Scientist: The target is the autoproteolytic subunit of translesion error-prone DNA polymerase V from Allomuricauda.

Target sequence: MTSLKLLPNINCGFPSPAEDFTELRISLDEHFIRDREATFFVRANGHSMEQDGISDGDLLIVDRSIEPYDGCVAVCYVDSEFTVKRVVKKADKVLLVGNRTIEVEEGSELYVWGIVTYAVKKIS

Starting minibinder: RRRRRDIEILEIFEYRSGGRRRYLVMVRVGDRNYLVIVVEADDEREIRAEVEDFDPDEDIWPVDV

Structure prediction before any mutation:
Amino acid sequence: MTSLKLLPNINCGFPSPAEDFTELRISLDEHFIRDREATFFVRANGHSMEQDGISDGDLLIVDRSIEPYDGCVAVCYVDSEFTVKRVVKKADKVLLVGNRTIEVEEGSELYVWGIVTYAVKKIS
Amino acid sequence: RRRRRDIEILEIFEYRSGGRRRYLVMVRVGDRNYLVIVVEADDEREIRAEVEDFDPDEDIWPVDV
């Protein structure tokens, strides 16, 4: 189990002596994982979801315990392929939105495998 | 990396991609690492062999966006 030291606040010049500056430790699991047995990591491959903040190579945290909802970003199985898209529910169809949109009519095969809760980017 | 790991298969989802049979294999590595492996195999016995060779540093599923 890896713990990281959290610095609660950085003020201009002098940080507040907030109650826990030097000794607070945070487990990334506790911050990002709601249901450990339902949470999986995948890697984004491609560029179609950049408008949603997902870049090529990002590590995606996927939670399979969350029910799909309108506007969620999900790992979807559609047209015999897995892909990550934003799910947009309409009256008689579902749209899978990225830089291109896939229309899924009612009764067509769509499997939402899991909901993307975070995209982790390496900055440096 | 040639280490045996404590890997438990949780669920297998069979699908076809480009005419090839593939398996989305959900695994737990150790006590806390839940990962996904994509495997091309003829049957589930081959899947277990591929899972035993899994390397979480190199084999994280690259899902198309």

Colleague: The structures and binding outcomes here are all computer predictions, not measurements.

Scientist: The first trial is Phe13→Glu + Pro62→Asp + Asp64→Pro. Binder Phe13 touches target Phe82 and Tyr111, while the other two contact target Asn45. What happens?

Colleague: The calculation strongly favors it, making it the best design so far. Glu13 forms a salt bridge with target Arg64 and hydrogen bonds with Tyr111 and Trp113. Asp62 pairs with target Arg43, and Pro64 keeps the backbone bonds to target Thr83 and Val84. Matching the arginines with acids probably helps, though no substitution is tested alone.

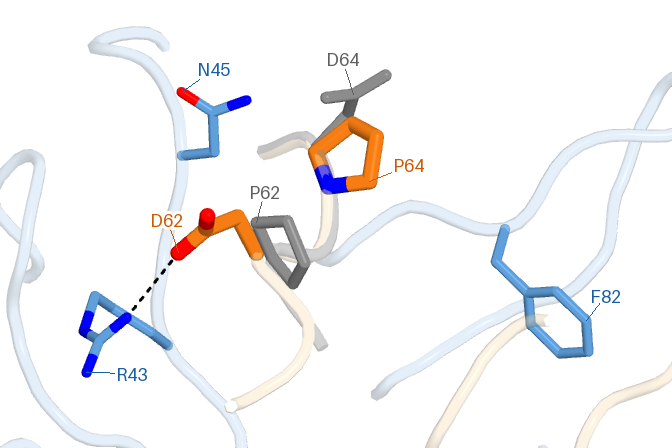
Asp64→Pro and Pro62→Asp, old side chains gray and new ones orange, with target Arg43, Asn45 and Phe82 in blue. The close-ups each come from a single predicted structure, whose polar contacts are dashed; the description keeps to bonds found in a majority of the models.

Scientist: What about Tyr15→Leu + Arg16→Lys + Arg32→Ile + Ile60→Arg? Tyr15 and Arg16 contact target Tyr77, Arg32 pairs with target Asp29, and Ile60 rests on target Val42 and Arg43.

Colleague: It is strongly disfavored. Lys16 gains a salt bridge to target Glu109, but those to Asp29 and Arg43 vanish, and Leu15 misses target Phe82, which tyrosine reached. Arg60 only grazes target Asn45, perhaps repelled by Arg43.

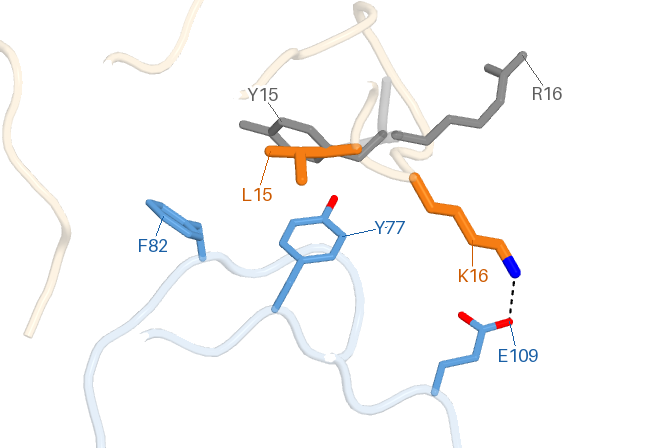
Tyr15→Leu and Arg16→Lys with target Tyr77, Phe82 and Glu109.

Scientist: Next is Leu24→Arg + Arg28→Tyr + Ile60→Val. Leu24 lies against target Phe82 and Trp113, Arg28 pairs with target Glu37, and Ile60 touches target Val42 and Arg43.

Colleague: The calculation heavily disfavors this and cannot place the binder reliably. Without contacts to read, I can only suspect the charge introduced at an aromatic patch and the removal of a salt bridge.

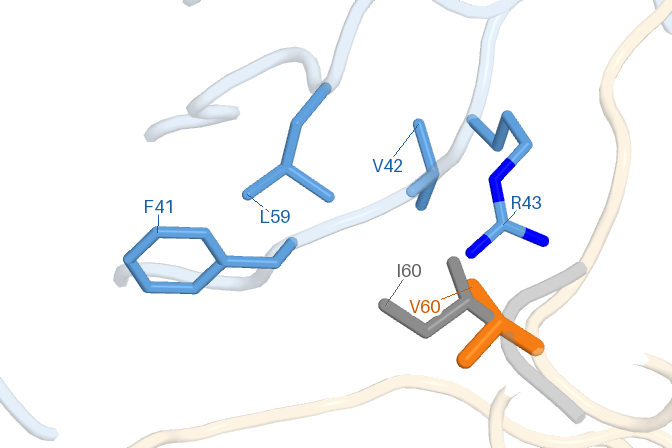
Ile60→Val with target Phe41, Val42, Arg43 and Leu59.

Scientist: And Leu10→Met + Leu24→Pro + Tyr34→Phe? Leu10 grazes target Phe40, Leu24 meets that aromatic patch, and Tyr34 leans on target Phe41.

Colleague: It is disfavored by a wide margin. Met10 and Phe34 pack against those same phenylalanines, but Pro24 loses target Trp113. Proline lacks a backbone NH and may distort the binder's second strand.

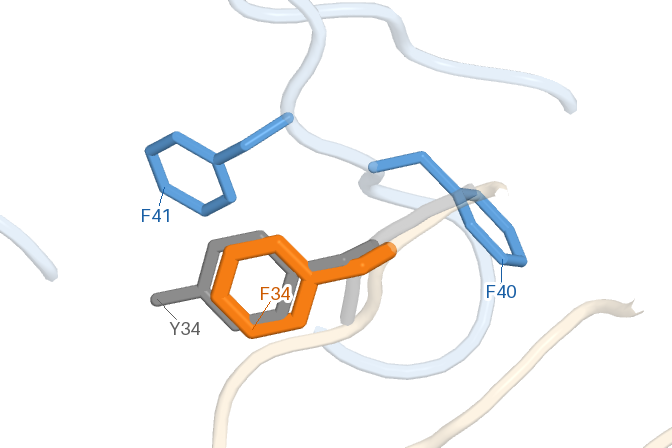
Tyr34→Phe with target Phe40 and Phe41.

Scientist: How does Tyr15→Leu + Val63→Phe + Val65→Gln fare? Tyr15 touches target Tyr77 and Phe82. Both valines pack against target Val84 and bond to the backbone of Asn45.

Colleague: It is strongly disfavored. Leu15 touches target Tyr77 and Tyr111, but neither Phe63 nor Gln65 holds a steady contact. The larger side chains probably fit poorly where the binder's tail pairs with the target.

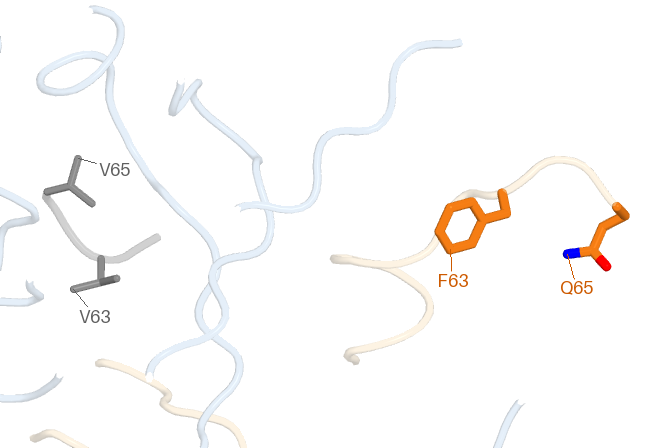
Val65→Gln and Val63→Phe, with the old binder laid onto the new pose and no target residue close enough to draw.

Scientist: Consider Glu13→Lys + Leu35→Pro + Pro64→Arg + Val65→Phe. Glu13 pairs with target Arg64, Leu35 covers target Phe40, Val42 and Trp113, and both tail residues contact target Val84.

Colleague: The calculation strongly disfavors it, and no dependable binding arrangement emerges. Lysine facing arginine, proline within a strand and a bulky tail are all plausible causes.

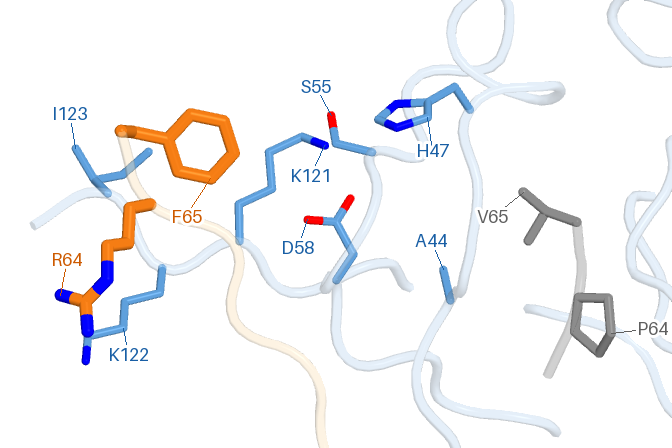
Val65→Phe and Pro64→Arg laid onto the earlier design's pose, near target Ala44, His47, Asp58 and Lys122.

Scientist: What of Glu40→Asp + Glu50→Arg + Val63→Ile? Neither binder glutamate has a steady target contact, while Val63 sits against target Val42 and Val84.

Colleague: This is favored and becomes the best design so far. Ile63 keeps those contacts and adds target Val75, Phe82 and Thr83, while binder Asp40 and Arg50 stay off the interface. One extra carbon may fill the hydrophobic site better, though the other substitutions could contribute indirectly.

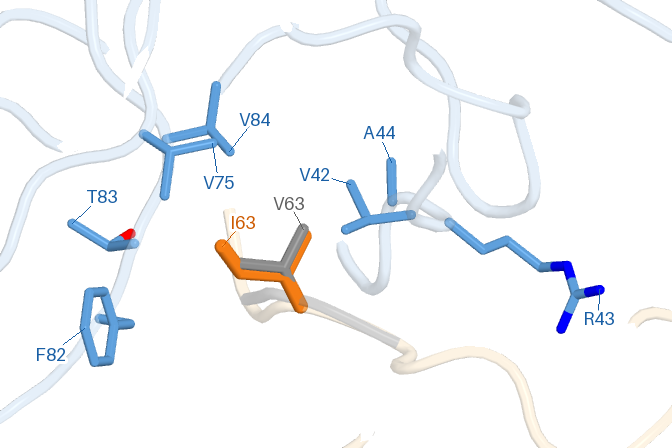
Val63→Ile with target Val42, Val75, Phe82, Thr83 and Val84.

Scientist: Then comes Glu13→Val + Arg32→Asn + Leu35→Ser. Glu13 and Arg32 pair with target Arg64 and Asp29, and Leu35 covers target Phe40, Val42 and Trp113.

Colleague: The calculation disfavors it. Val13 loses contact, Asn32 trades its salt bridge for a hydrogen bond to target Arg36, and Ser35 retains only target Trp113. Serine is probably too small and polar for that patch.

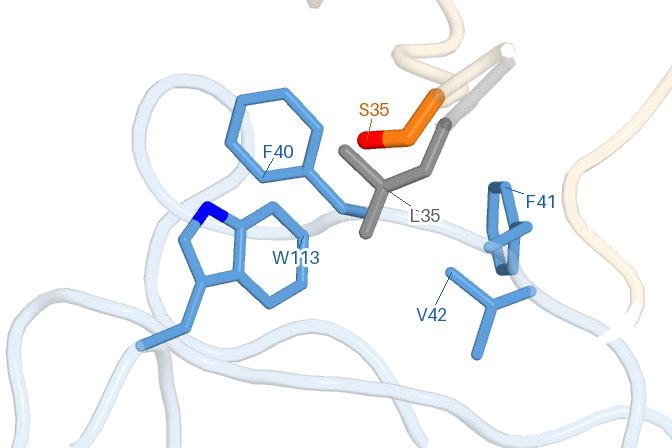
Leu35→Ser with target Phe40, Phe41, Val42 and Trp113.

Scientist: And Leu10→Met + Arg28→Phe + Asp62→Lys? Leu10 brushes target Phe40, while Arg28 and Asp62 form salt bridges with target Glu37 and Arg43.

Colleague: That combination is heavily disfavored. Met10 and Phe28 make no lasting contact, and Lys62 keeps only target Asn45. Losing both charge pairs and putting lysine near an arginine likely explains it.

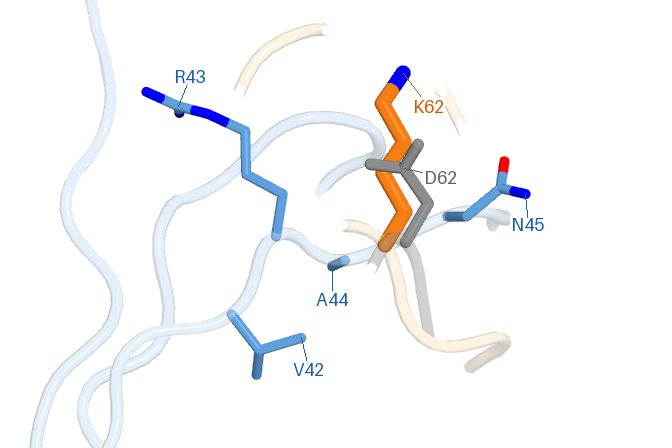
Asp62→Lys with target Val42, Arg43, Ala44 and Asn45.

Scientist: Next is Arg16→Asp + Leu35→Val + Glu52→Ala + Trp61→Phe. Arg16's backbone bonds to target Tyr77, Leu35 covers the patch around target Phe40, Glu52 is off the interface, and Trp61 touches target Phe82.

Colleague: The calculation favors it, so all four carry forward in the best design so far. Asp16 and Val35 preserve the old contacts, Phe61 adds target Val42, and binder Glu11 pairs with target Arg64, although binder Glu13 loses its bond to target Trp113. Smaller hydrophobic side chains may seat more closely, but the credit cannot be divided.

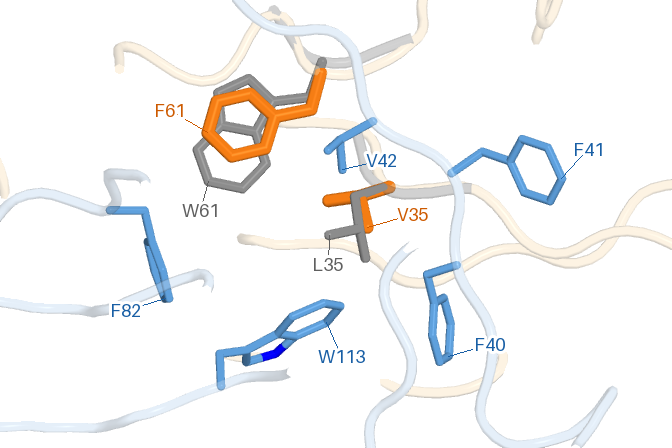
Leu35→Val and Trp61→Phe with target Phe40, Val42, Phe82 and Trp113.

Scientist: What about Met26→Pro + Asp42→Arg + Val65→Ala? Met26 touches target Phe40 and Trp113, Asp42 has no steady partner, and Val65 nestles against the target loop around His47.

Colleague: It comes out disfavored. Pro26 loses target Trp113. Ala65 gains backbone pairing but gives up packing against target Gly46, His47 and Met49. Reduced packing and proline in a strand may both cost something.

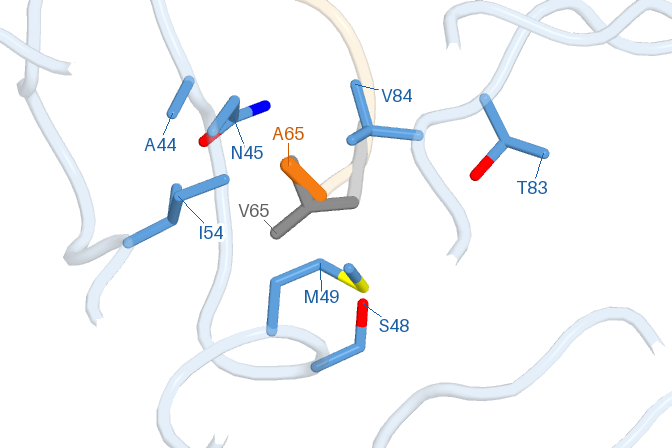
Val65→Ala with target Ala44, Asn45, Ser48, Met49 and Val84.

Scientist: Take Leu24→Arg + Arg28→Lys + Asn33→Ser + Asp62→Glu. Leu24 meets target Phe82 and Trp113, Arg28 and Asp62 pair with target Glu37 and Arg43, and Asn33 bonds to the target backbone at Arg36 and Thr39.

Colleague: It is strongly disfavored, with no trustworthy placement of the binder. Two substitutions preserve charge, so suspicion falls more on the shortened Ser33 and on Arg24, which also appears in an earlier variant that could not be placed.

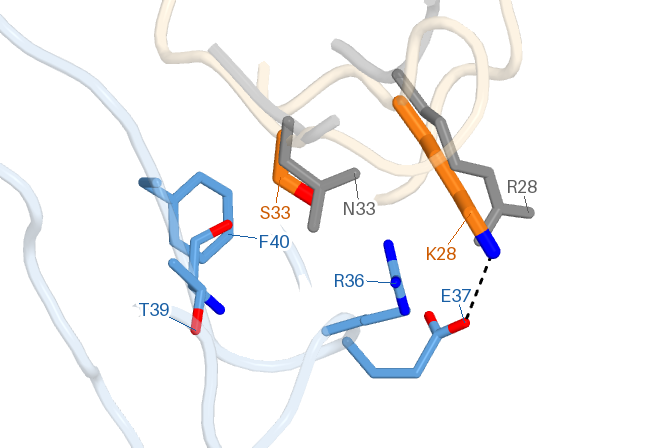
Asn33→Ser and Arg28→Lys with target Arg36, Glu37, Thr39 and Phe40.

Scientist: How about Val35→Leu + Ile60→Leu + Ile63→Val? All three binder residues touch target Val42, and Ile63 also reaches target Val75 and Phe82.

Colleague: The calculation disfavors it by a large margin. Both leucines keep the old contacts, but Val63 loses target Val75 and Phe82, and binder Phe61 comes off target Val42. Two substitutions undo earlier ones, and the result suggests that exact shape matters even among similar hydrophobic residues.

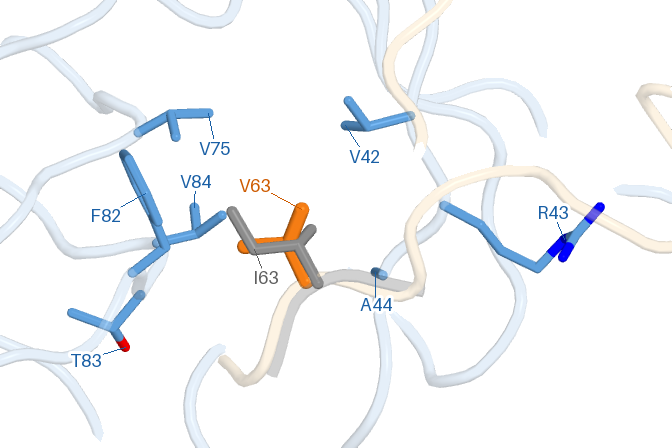
Ile63→Val with target Val42, Val75, Phe82 and Val84.

Scientist: And Asp16→Phe + Arg32→Gln + Pro64→Asn? Asp16's backbone bonds to target Tyr77, Arg32 pairs with target Asp29, and Pro64's backbone bonds to target Thr83 and Val84.

Colleague: This is strongly disfavored. Asn64 adds a hydrogen bond to target Asn45, but Phe16 loses its backbone bond and Gln32 its salt bridge. Those losses, perhaps with a more flexible tail, seem to outweigh the gain.

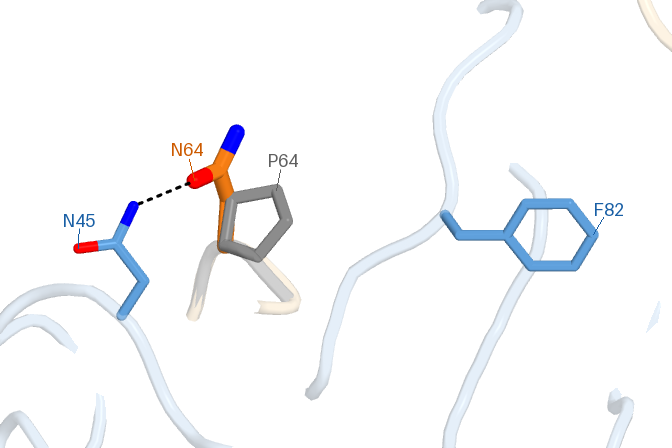
Pro64→Asn with target Asn45 and Phe82.

Scientist: What happens with Glu13→Gln + Ser17→Ala + Arg32→Ser? Glu13 and Arg32 pair with target Arg64 and Asp29, and Ser17 hydrogen-bonds to target Ser80 and Glu81.

Colleague: The calculation disfavors it. Gln13 bonds to target Trp113, but both salt bridges go, and Ala17 lacks the hydroxyl that made serine's bonds. These polar contacts appear useful, at least collectively.

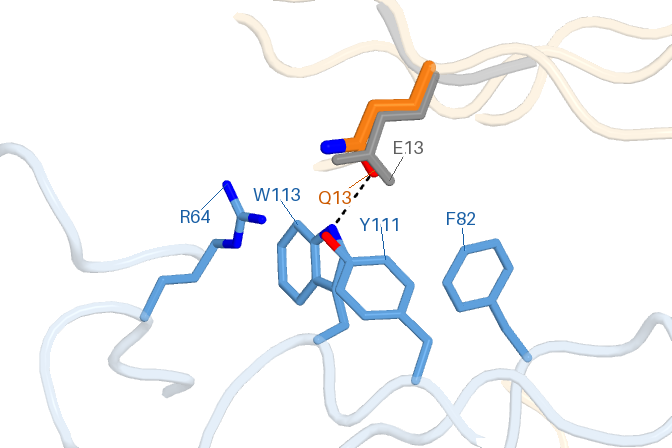
Glu13→Gln with target Arg64, Phe82, Tyr111 and Trp113.

Scientist: Next is Arg28→Glu + Asn33→Leu + Asp57→Ala. Arg28 pairs with target Glu37, Asn33 bonds to the target backbone at Arg36, Thr39 and Phe41, and Asp57 skims target Arg43.

Colleague: It is heavily disfavored. Glu28 loses contact, Leu33 only grazes target Phe41, and Ala57 remains peripheral. Repulsion from target Glu37 and the missing hydrogen bonds are the likely causes.

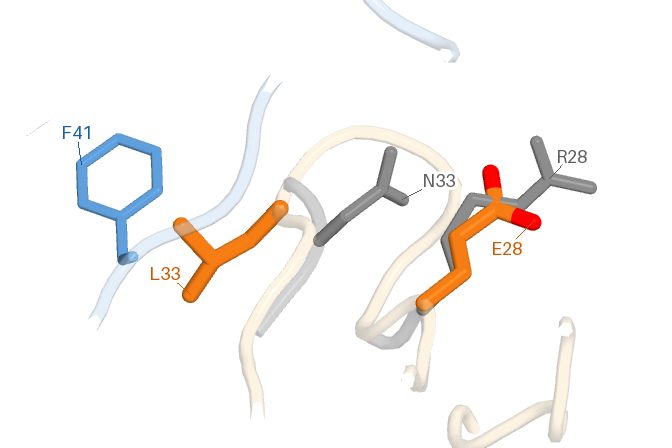
Asn33→Leu and Arg28→Glu near target Phe41, with the old binder laid onto the new pose.

Scientist: And Ser17→Tyr + Asn33→Leu + Asp62→Trp? Ser17 bonds to target Ser80 and Glu81, Asn33 to target Arg36 and Thr39, and Asp62 pairs with target Arg43.

Colleague: The calculation strongly disfavors this too. Tyr17 packs against target Glu81, Leu33 against target Glu37, Thr39 and Phe40, and Trp62 against target Arg43, Asn45 and Gly57. Packing apparently cannot replace the polar bonds at these sites.

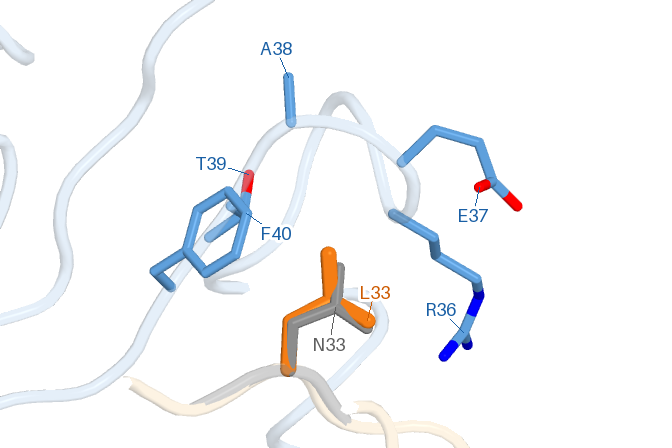
Asn33→Leu with target Arg36, Glu37, Thr39 and Phe40.

Scientist: Consider Arg28→His + Val35→Ala + Phe61→Leu + Val65→Leu. Arg28 pairs with target Glu37, Val35 and Phe61 share target Val42, and Val65 rests on the target's His47 loop.

Colleague: It is disfavored by a wide margin. Leu65 reaches target Ile54, but His28 loses contact, and Ala35 and Leu61 keep only their backbone bonds. Gains at the tip probably cannot offset the lost salt bridge and central packing.

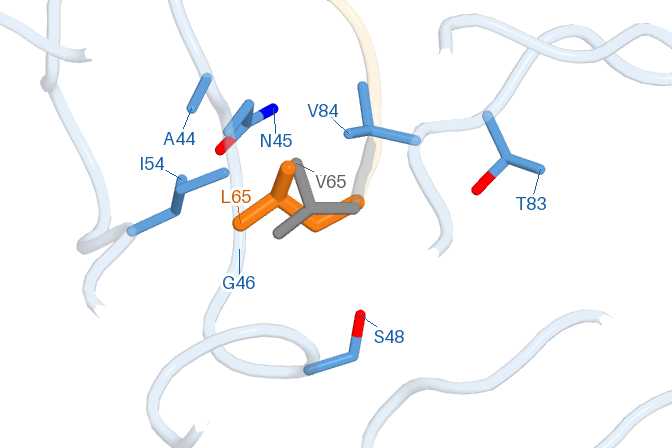
Val65→Leu with target Ala44, Asn45, Gly46, Ile54 and Val84.

Scientist: What about Pro56→Ala + Ile60→Val + Val65→Thr? Pro56 brushes target Arg43, Ile60 lies along target Phe41, Val42 and Arg43, and Val65 touches the target's His47 loop and Val84.

Colleague: The calculation rates it about level, so the best design so far stays. Val60 loses target Phe41, while Thr65 trades some packing for hydrogen bonds to the target backbone at His47 and Ser48. Threonine resembles valine in shape, and its hydroxyl may compensate for the losses.

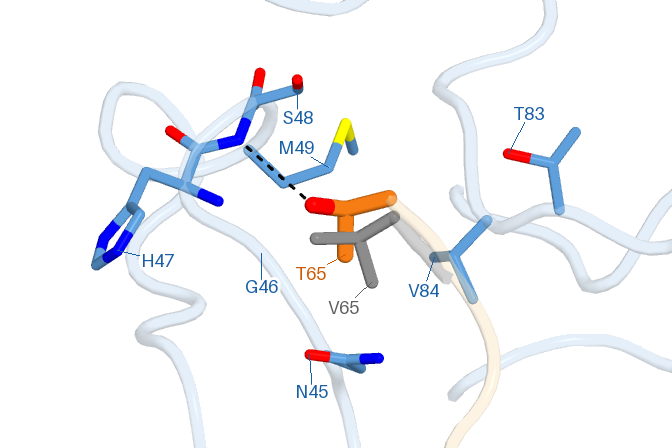
Val65→Thr with target Asn45, His47, Ser48 and Met49.

Scientist: Which design is best overall?

Colleague: The one from the tenth trial, which the calculation strongly favors over the start. It carries Phe13→Glu + Arg16→Asp + Leu35→Val + Glu40→Asp + Glu50→Arg + Glu52→Ala + Trp61→Phe + Pro62→Asp + Val63→Ile + Asp64→Pro, and its interface is predicted with confidence.

Final sequence: RRRRRDIEILEIEEYDSGGRRRYLVMVRVGDRNYVVIVVDADDEREIRARVADFDPDEDIFDIPV

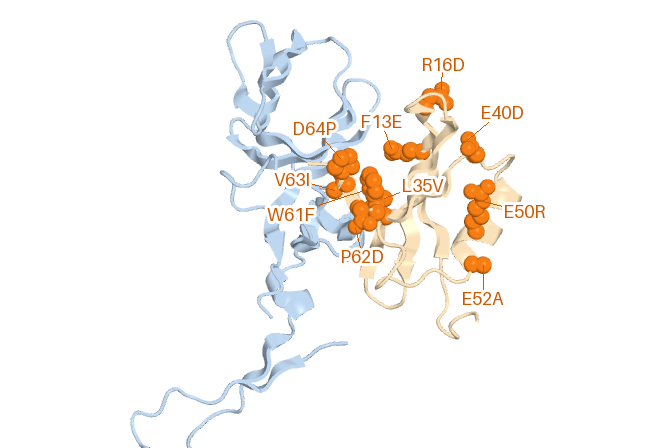
The whole final complex, target pale blue and binder pale orange, with side chains that differ from the start as orange spheres.

Scientist: So what does this target want from a binder?

Colleague: Every trial combines substitutions, so single-position preferences are inferences. The predictions favor backbone pairing, with binder positions 33 and 35 bonding to target Phe41, and the binder's tail to target Arg43, Asn45 and Val84. They also favor well-fitted hydrophobic side chains over target Phe40, Val42, Val75, Phe82 and Trp113, supplied by binder Tyr15, Leu24, Met26, Val35, Ile60, Phe61 and Ile63. Proline suits binder position 64, and a compact valine or threonine suits 65.

Around that core, they favor complementary charges: binder Glu13 and Asp62 against target Arg64 and Arg43, and binder Arg28 and Arg32 against target Glu37 and Asp29. Binder Ser17 and Asn33 add short hydrogen-bonding side chains.

The predictions argue against removing or reversing those charges, trading polar bonds for bulk, or putting proline at binder positions 24, 26 or 35. Variants with arginine at 24, a very small residue at 35, or phenylalanine at 63 or 65 are also disfavored.